The chemical problem at this site on the ClpP peptidase (family S14) from an unclassified Mesorhizobium was a mixed surface: a strand edge offering backbone hydrogen bonds, hydrophobic patches on either side, and acidic loops around the rim. The binder was an 80-residue minibinder. All structures and binding outcomes here were computed, not measured.

Target sequence: MIDDTVVTKALDDLKAVRSGEDDLYVEIDTPGGDADGARRLALEFKLFLKHSGRNGYIIGKNTVYSAGVTVLAAFPKACRFLCPQAVLLIHERRLEKDLVLNGPIRSCLQIVREQLALLETAERLENEGFADLVQGSRTSLEELRDHALTNCYLMAARALELGLVEDIAD

Starting binder: EEEDWLIILVGRPSDDDDDDDDDDDDDFRRFLNKIKNKRLRERIREFARIFIRLLRRNFGKPVRLRRYYADLDSDDEEEE

The predicted pose of the binder on its target:
Amino acid sequence: MIDDTVVTKALDDLKAVRSGEDDLYVEIDTPGGDADGARRLALEFKLFLKHSGRNGYIIGKNTVYSAGVTVLAAFPKACRFLCPQAVLLIHERRLEKDLVLNGPIRSCLQIVREQLALLETAERLENEGFADLVQGSRTSLEELRDHALTNCYLMAARALELGLVEDIAD
Amino acid sequence: EEEDWLIILVGRPSDDDDDDDDDDDDDFRRFLNKIKNKRLRERIREFARIFIRLLRRNFGKPVRLRRYYADLDSDDEEEE
């Protein structure tokens, strides 16, 4: 599971790679986890690739679920690969929250406005991640969002057909 | 185990015509041999083999690996 501990370690490892001159080769295998942690790591991979002048490549081994797809998508399509048995899970972010509206109307309005702002921010971040994933693919952002609505599991061959990865390792 | 969710290897392209310098292969092999956890050692070896083959096929680039970084417990001692 992606959590703060494993993300912190990965960020430290990337810092060590930055201090050298070598190209980056990443294997990912995860059932998902902390979306915010994955976004932090994904940003750092993007910055490394953009500013280091070095190459970077990623391969999904068995399981690249949810937040793991965020990390995969940080790499350009031409640098993404999957093992033949790999499965991607693409799904919408979910919110599970009870709103308690009990009190003066003005206070209730503020609670709803705060929740709307949180949802709008979450939606924007999700669309940025999906846009990264579909860049250079045969899949539009709208098509990906429709797949994500129903928890889309993509076998490696299907991900290749959609242009989400460059090749399948065999 | 989910502790090894992300493995990072580093390396550089090598010329196809070089008699590949045995020093780099020896360095990576020595690095792998220092890994106490047999399962992790074999996973990194498999990962390295797969990626070298994949990059050669897709980009025509031989790759010489130098080092790995894995998310391990306190026994993960980095060798240069």
């Amino acid at each position: 599971m992606i959590d703060d501990t494993v993300v912190t370690k990965a960020l430290d490892d990337l810092k060590a790679v930055r201090s050298g001159e070598d190209d980056l080769y990443v294997e990912i295998d995860t059932p998902g986890g902390d979306a915010d942690g994955a976004r932090r790591l994904a940003l750092e991979f993007k910055l490394f690739l953009k500013h280091s002048g070095r190459n970077g490549y990623i391969i999904g081994k068995n399981t690249v679920y949810s937040a793991g797809v965020t990390v995969l998508a940080a790499f350009p399509k031409a640098c993404r690969f999957l093992c033949p048995q790999a499965v991607l899970l693409i799904h919408e972010r979910r919110l599970e929250k009870d709103l308690v509206l009990n009190g003066p109307i003005r206070s209730c309005l503020q609670i709803v406005r705060e929740q709307l702002a949180l949802l709008e921010t979450a939606e924007r971040l999700e669309n940025e991640g999906f846009a990264d994933l579909v860049q250079g693919s045969r899949t539009s952002l709208e098509e990906l969002r429709d797949h994500a609505l129903t928890n889309c599991y993509l076998m490696a061959a299907r991900a290749l057909e959609l242009g989400l990865v460059e090749d399948i390792a065999d | 185990e989910e502790e090894d969710w992300l493995i990072i290897l580093v390396g550089r392209p090598s010329d196809d015509d070089d008699d590949d310098d045995d020093d780099d292969d020896d360095d990576f092999r020595r690095f792998l041999n220092k890994i106490k956890n047999k399962r992790l050692r074999e996973r990194i070896r498999e990962f390295a083999r797969i990626f070298i083959r994949l990059l050669r096929r897709n980009f025509g680039k031989p790759v010489r690996l130098r080092r790995y970084y894995a998310d391990l417990d306190s026994d993960d001692e980095e060798e240069e």

In the starting model, the binder's first strand paired with the target's backbone at Asp23, Tyr25 and Glu27. Just ahead of that strand, binder Trp5 lay among target Ile2, Val6, Ile28 and Leu41. The binder's second helix covered target Tyr57, Ile59 and Phe81 and reached the acidic C-terminus. Each design was built on the running best and compared with it.

The first design, L6V, was probably a worse binder. Leu6, on the binder's first strand, had rested against target Val26, Ile28 and Phe45. Valine is shorter and branches near the backbone, so it may have filled that patch poorly, though the variant could not be placed reliably. The starting design remained the running best.

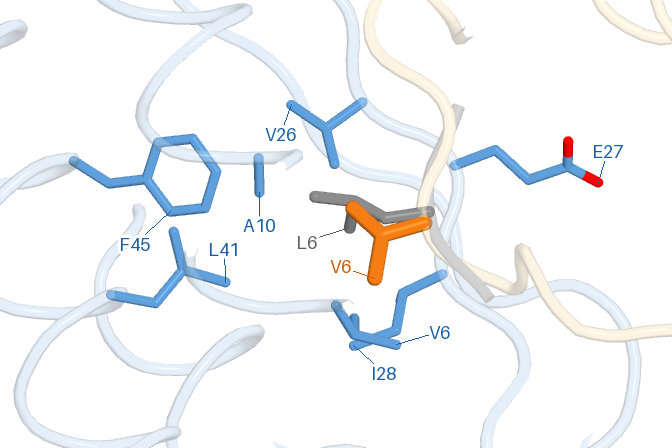
L6V near target Val26, Ile28 and Phe45, with the old side chain gray, the new one orange and target residues blue. Only one of the repeated predictions is pictured each time, with dashes for its possible hydrogen bonds; the text goes by what most predictions agree on, which may be fewer bonds.

With I8F, predicted affinity improved. On the same strand, Ile8 had only grazed the target, whereas phenylalanine settled against target Ala10, Asp13, Leu14, Leu24, Val26 and Phe45. The ring probably filled a largely hydrophobic space between the target's helices and strand. Binder Leu9 also met target Tyr25, and binder Ala70 gained a backbone hydrogen bond to target Lys9. I8F was carried forward.

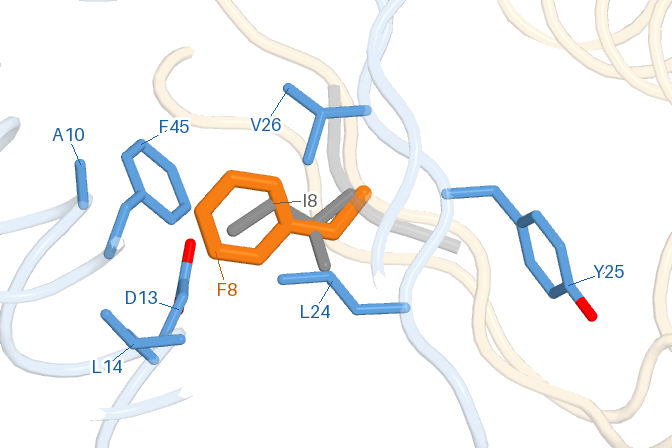
I8F among target Ala10, Asp13, Leu14, Leu24, Val26 and Phe45.

Modelled binding under R53N was severely impaired. Arg53, on the binder's second helix, had hydrogen-bonded to the backbone of target Asp170, while asparagine made no lasting contact. Losing reach and positive charge near an acidic terminus may have mattered, but that bond alone hardly explains so large a drop. Arg53 stayed.

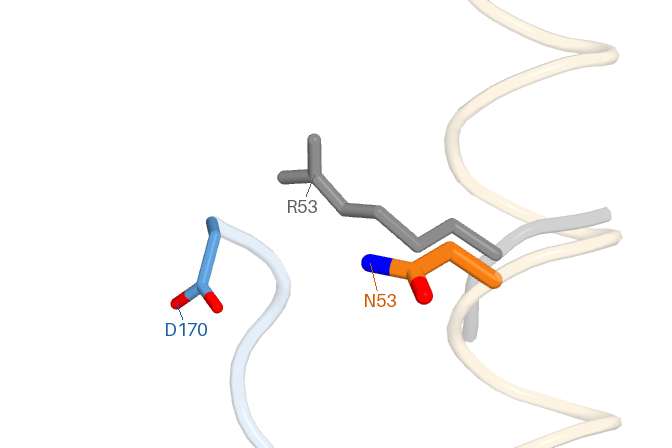
R53N beside target Asp170.

The F59W variant showed much poorer predicted binding. Phe59, on the same helix, had leaned on target Tyr57 and Phe81. The larger indole may not have fitted beside those rings, although no dependable complex emerged to confirm it. The edit was dropped.

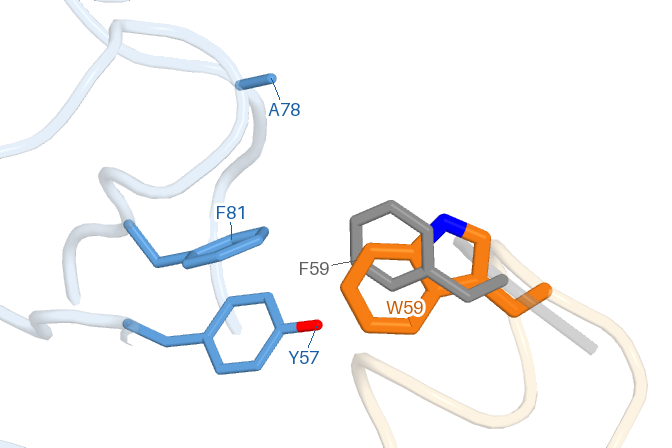
F59W near target Tyr57, Ala78 and Phe81.

F51Y was probably a far worse binder and was also dropped. Phe51 had sat mid-helix against target Tyr25, Tyr57, Ile58, Ile59 and Phe81. The variant's placement was uncertain, but a hydroxyl would plausibly lack both room and a hydrogen-bond partner in that nonpolar patch.

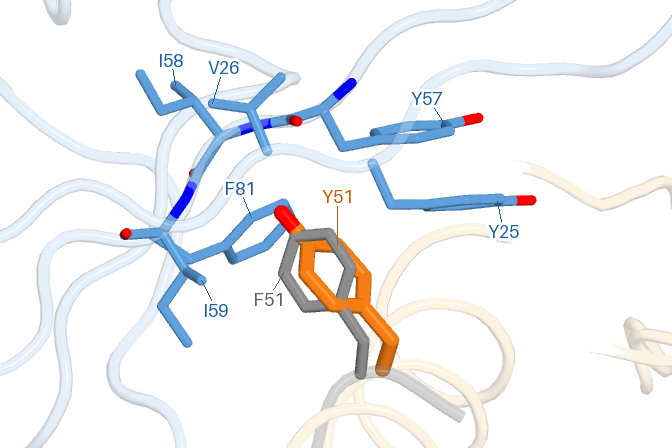
F51Y among target Tyr25, Tyr57, Ile58, Ile59 and Phe81.

For R53I, computed affinity worsened sharply, and the model found no convincing binding mode. Isoleucine could not replace arginine's hydrogen bond to target Asp170. Since a polar and a nonpolar replacement both fared badly, arginine's length or charge seemed important, and it was retained.

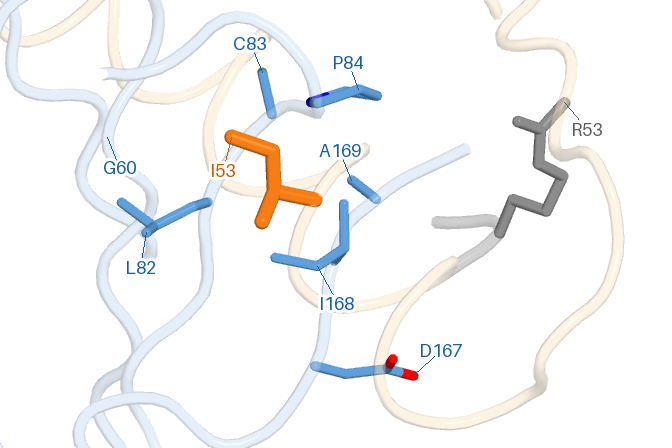
R53I, laid onto the earlier design's pose, near target Asp167, Ile168 and Ala169.

Under L54A, predicted binding was strongly impaired. The binder's helical Leu54 had touched target Phe81, Asp167 and Ala169, and alanine no longer reached Asp167. Binder Ile50, Leu55 and Asn58 picked up contacts nearby, while Trp5, Leu9 and Ala70 lost some farther away. This suggested that the binder shifted to close the gap, at a cost elsewhere. Leu54 stayed.

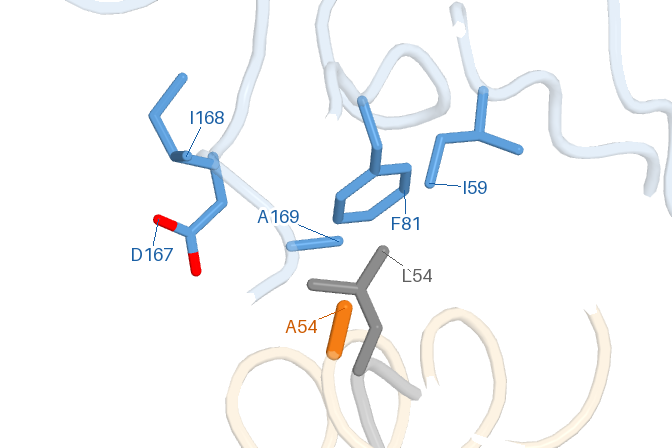
L54A facing target Phe81, Asp167 and Ala169.

The D71E variant showed poorer modelled binding and was set aside. Asp71, in a binder loop, had lain against target Lys9. Glutamate kept the charge but not the contact, and binder Leu9 lost touch with target Tyr25. The shorter side chain may simply have suited the spacing better.

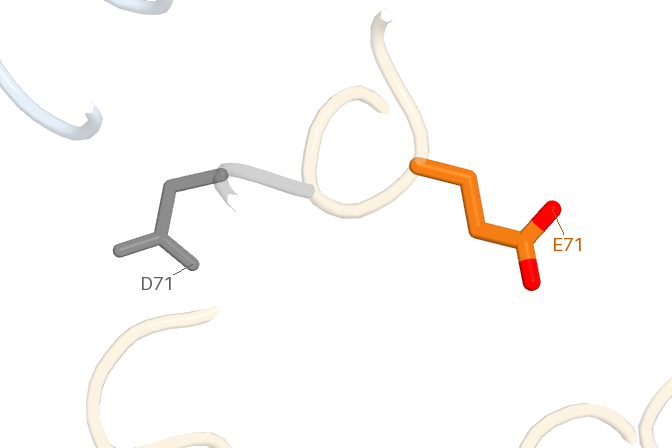
D71E, with the old binder laid onto the new pose and no target residue close enough to draw.

F51M was probably a better binder. Methionine kept phenylalanine's contacts with target Tyr25, Ile59 and Phe81 but gave up Tyr57 and Ile58. Binder Leu9 left target Tyr25, and the hydrogen bonds from binder Arg53 and Ala70 disappeared, so the contacts do not explain the gain. Perhaps a flexible nonpolar chain fitted more comfortably than either ring. Evidently Arg53's bond was not essential in itself. The running best became I8F+F51M.

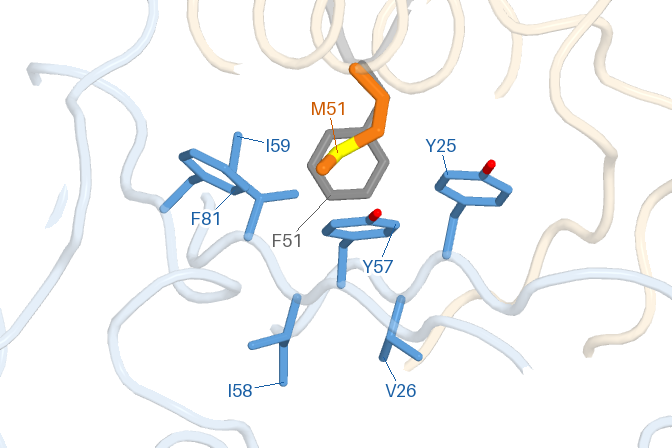
F51M among target Tyr25, Tyr57, Ile59 and Phe81.

With Y69F, predicted affinity was maintained. Tyr69, on the binder's second strand, had touched Ala16 and Val17 of a target helix. Phenylalanine touched Asp13 and Ala16 instead, and binder Leu6 regained target Val26. The hydroxyl appeared dispensable, but the edit was not adopted.

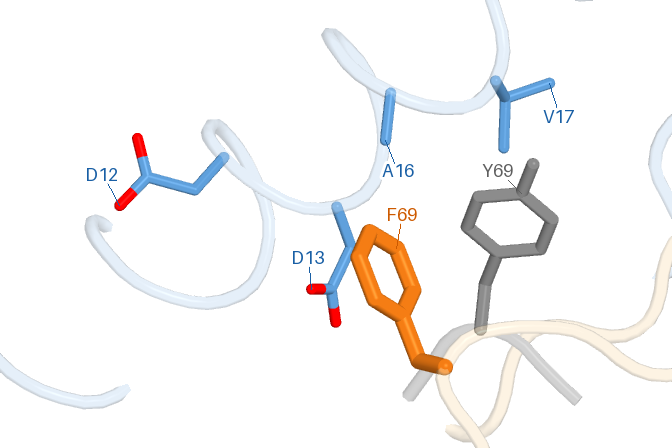
Y69F beside target Asp13, Ala16 and Val17.

Computed binding under D73T was preserved. The binder's loop residue Asp73 had no persistent partner, and threonine merely brushed target Lys9. Binder Leu6 reached target Val26 and binder Ala70 recovered its hydrogen bond, without a clear benefit. This position looked peripheral, and the running best was unchanged.

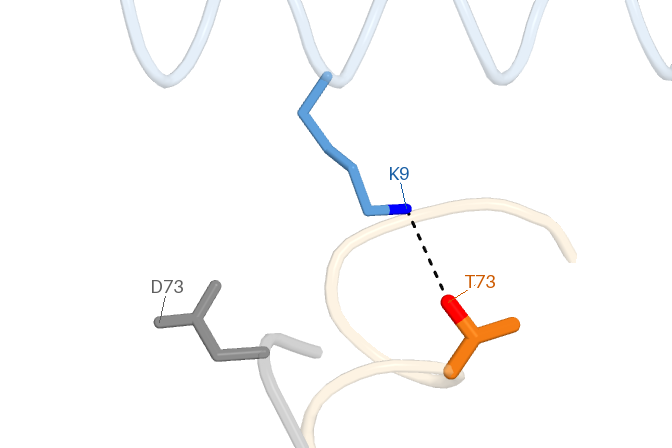
D73T near target Lys9, with the old binder laid onto the new pose.

The L6M variant showed essentially unchanged predicted binding. In the running best, binder Leu6 touched only target Ile28. Methionine reached Val26, Leu41 and Phe45 as well, and binder Leu9 returned to target Tyr25. The cost of ordering a flexible chain may have offset the wider contact. Leucine stayed.

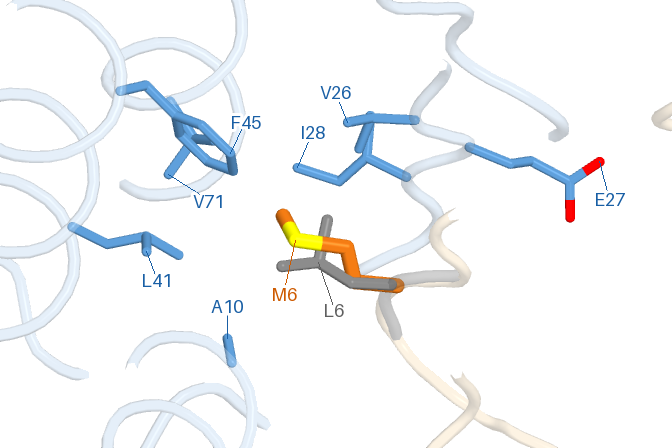
L6M among target Val26, Ile28, Leu41 and Phe45.

R12H was probably a neutral change and was not kept. Arg12, at the end of the binder's first strand, had formed salt bridges with target Glu21 and Asp22. Histidine hydrogen-bonded to Asp22, while binder Phe8 regained target Ala10. Salt bridges at the rim compete with water, which may be why a hydrogen bond sufficed.

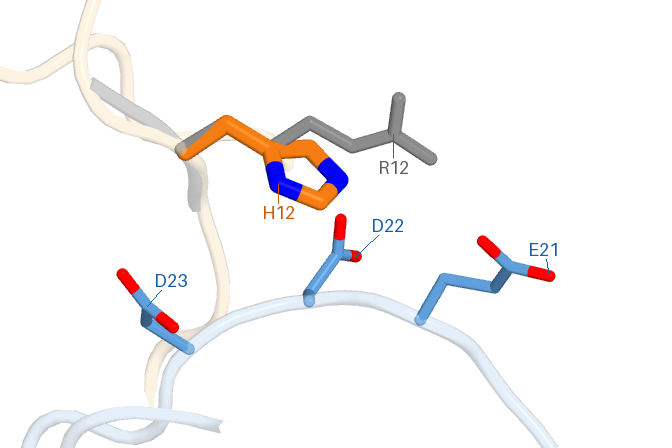
R12H beside target Glu21, Asp22 and Asp23.

For L6K, expected affinity fell steeply, and no trustworthy complex was obtained. Where leucine had met target Ile28, lysine would bring a charge into hydrophobic surroundings. Methionine, of similar length, had been tolerated, which pointed to the charge as the problem. The edit was dropped.

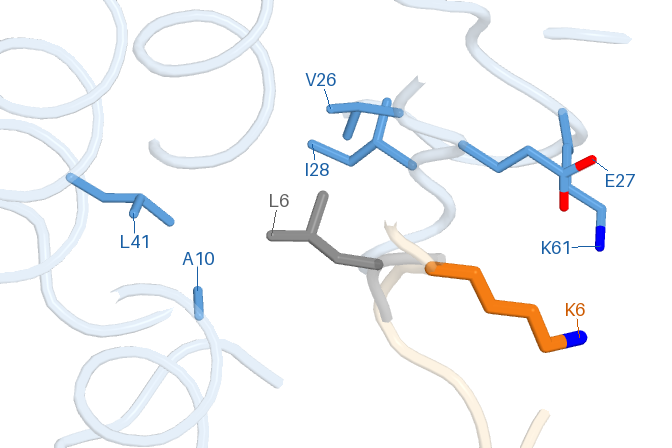
L6K near target Val26, Ile28 and Leu41.

Modelled binding under L54H was badly impaired, so leucine again stayed. The variant had no reliable placement, but a flat, polar imidazole seems a poor substitute against target Phe81, Asp167 and Ala169. Taken with L54A, this suggested a need for both bulk and hydrophobicity.

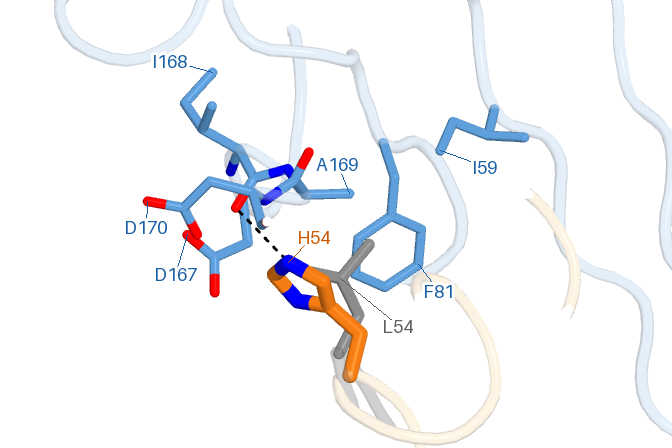
L54H near target Phe81, Asp167 and Ala169.

The L65F variant showed better predicted binding. On the binder's second strand, both leucine and phenylalanine contacted target Tyr25, while binder Met51 lost its contact with that residue. No new partner appeared, so a better ring-to-ring fit is only an inference. The edit was kept.

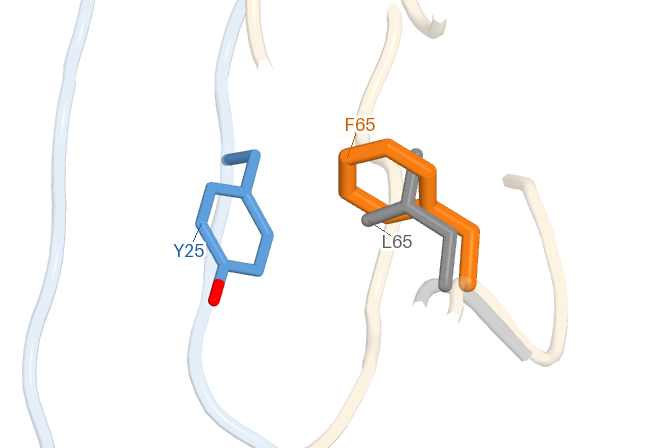
L65F against target Tyr25.

The overall best was I8F+F51M+L65F, predicted to bind far better than the starting design, with a confidently modelled interface.

Final binder: EEEDWLIFLVGRPSDDDDDDDDDDDDDFRRFLNKIKNKRLRERIREFARIMIRLLRRNFGKPVRFRRYYADLDSDDEEEE

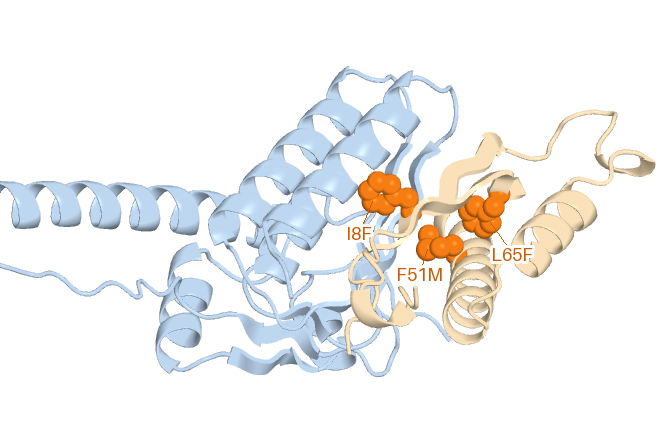
The final complex, with the target pale blue, the binder pale orange and the side chains changed by I8F+F51M+L65F as orange spheres.

For this target, the predictions favored a strand paired along its Asp23 to Glu27 edge, with hydrophobic side chains on both sides. On one side, that meant phenylalanine at binder position 8, leucine or methionine at 6, and the untested Trp5. On the other, it meant methionine at 51, leucine at 54 and phenylalanine at 59 over the target's Tyr57, Ile59 and Phe81 patch, with phenylalanine at 65 against target Tyr25.

At the rim, the predictions favored keeping binder Arg53 and Asp71, while positions 12, 69 and 73 tolerated the edits tried. Binder Arg43, Arg57 and Arg66 paired with target acids but were never varied. The changes to avoid, by these predictions, were charge or polarity in the hydrophobic patches (Lys6, Tyr51, His54), undersized side chains (Val6, Ala54) and a larger ring at binder position 59.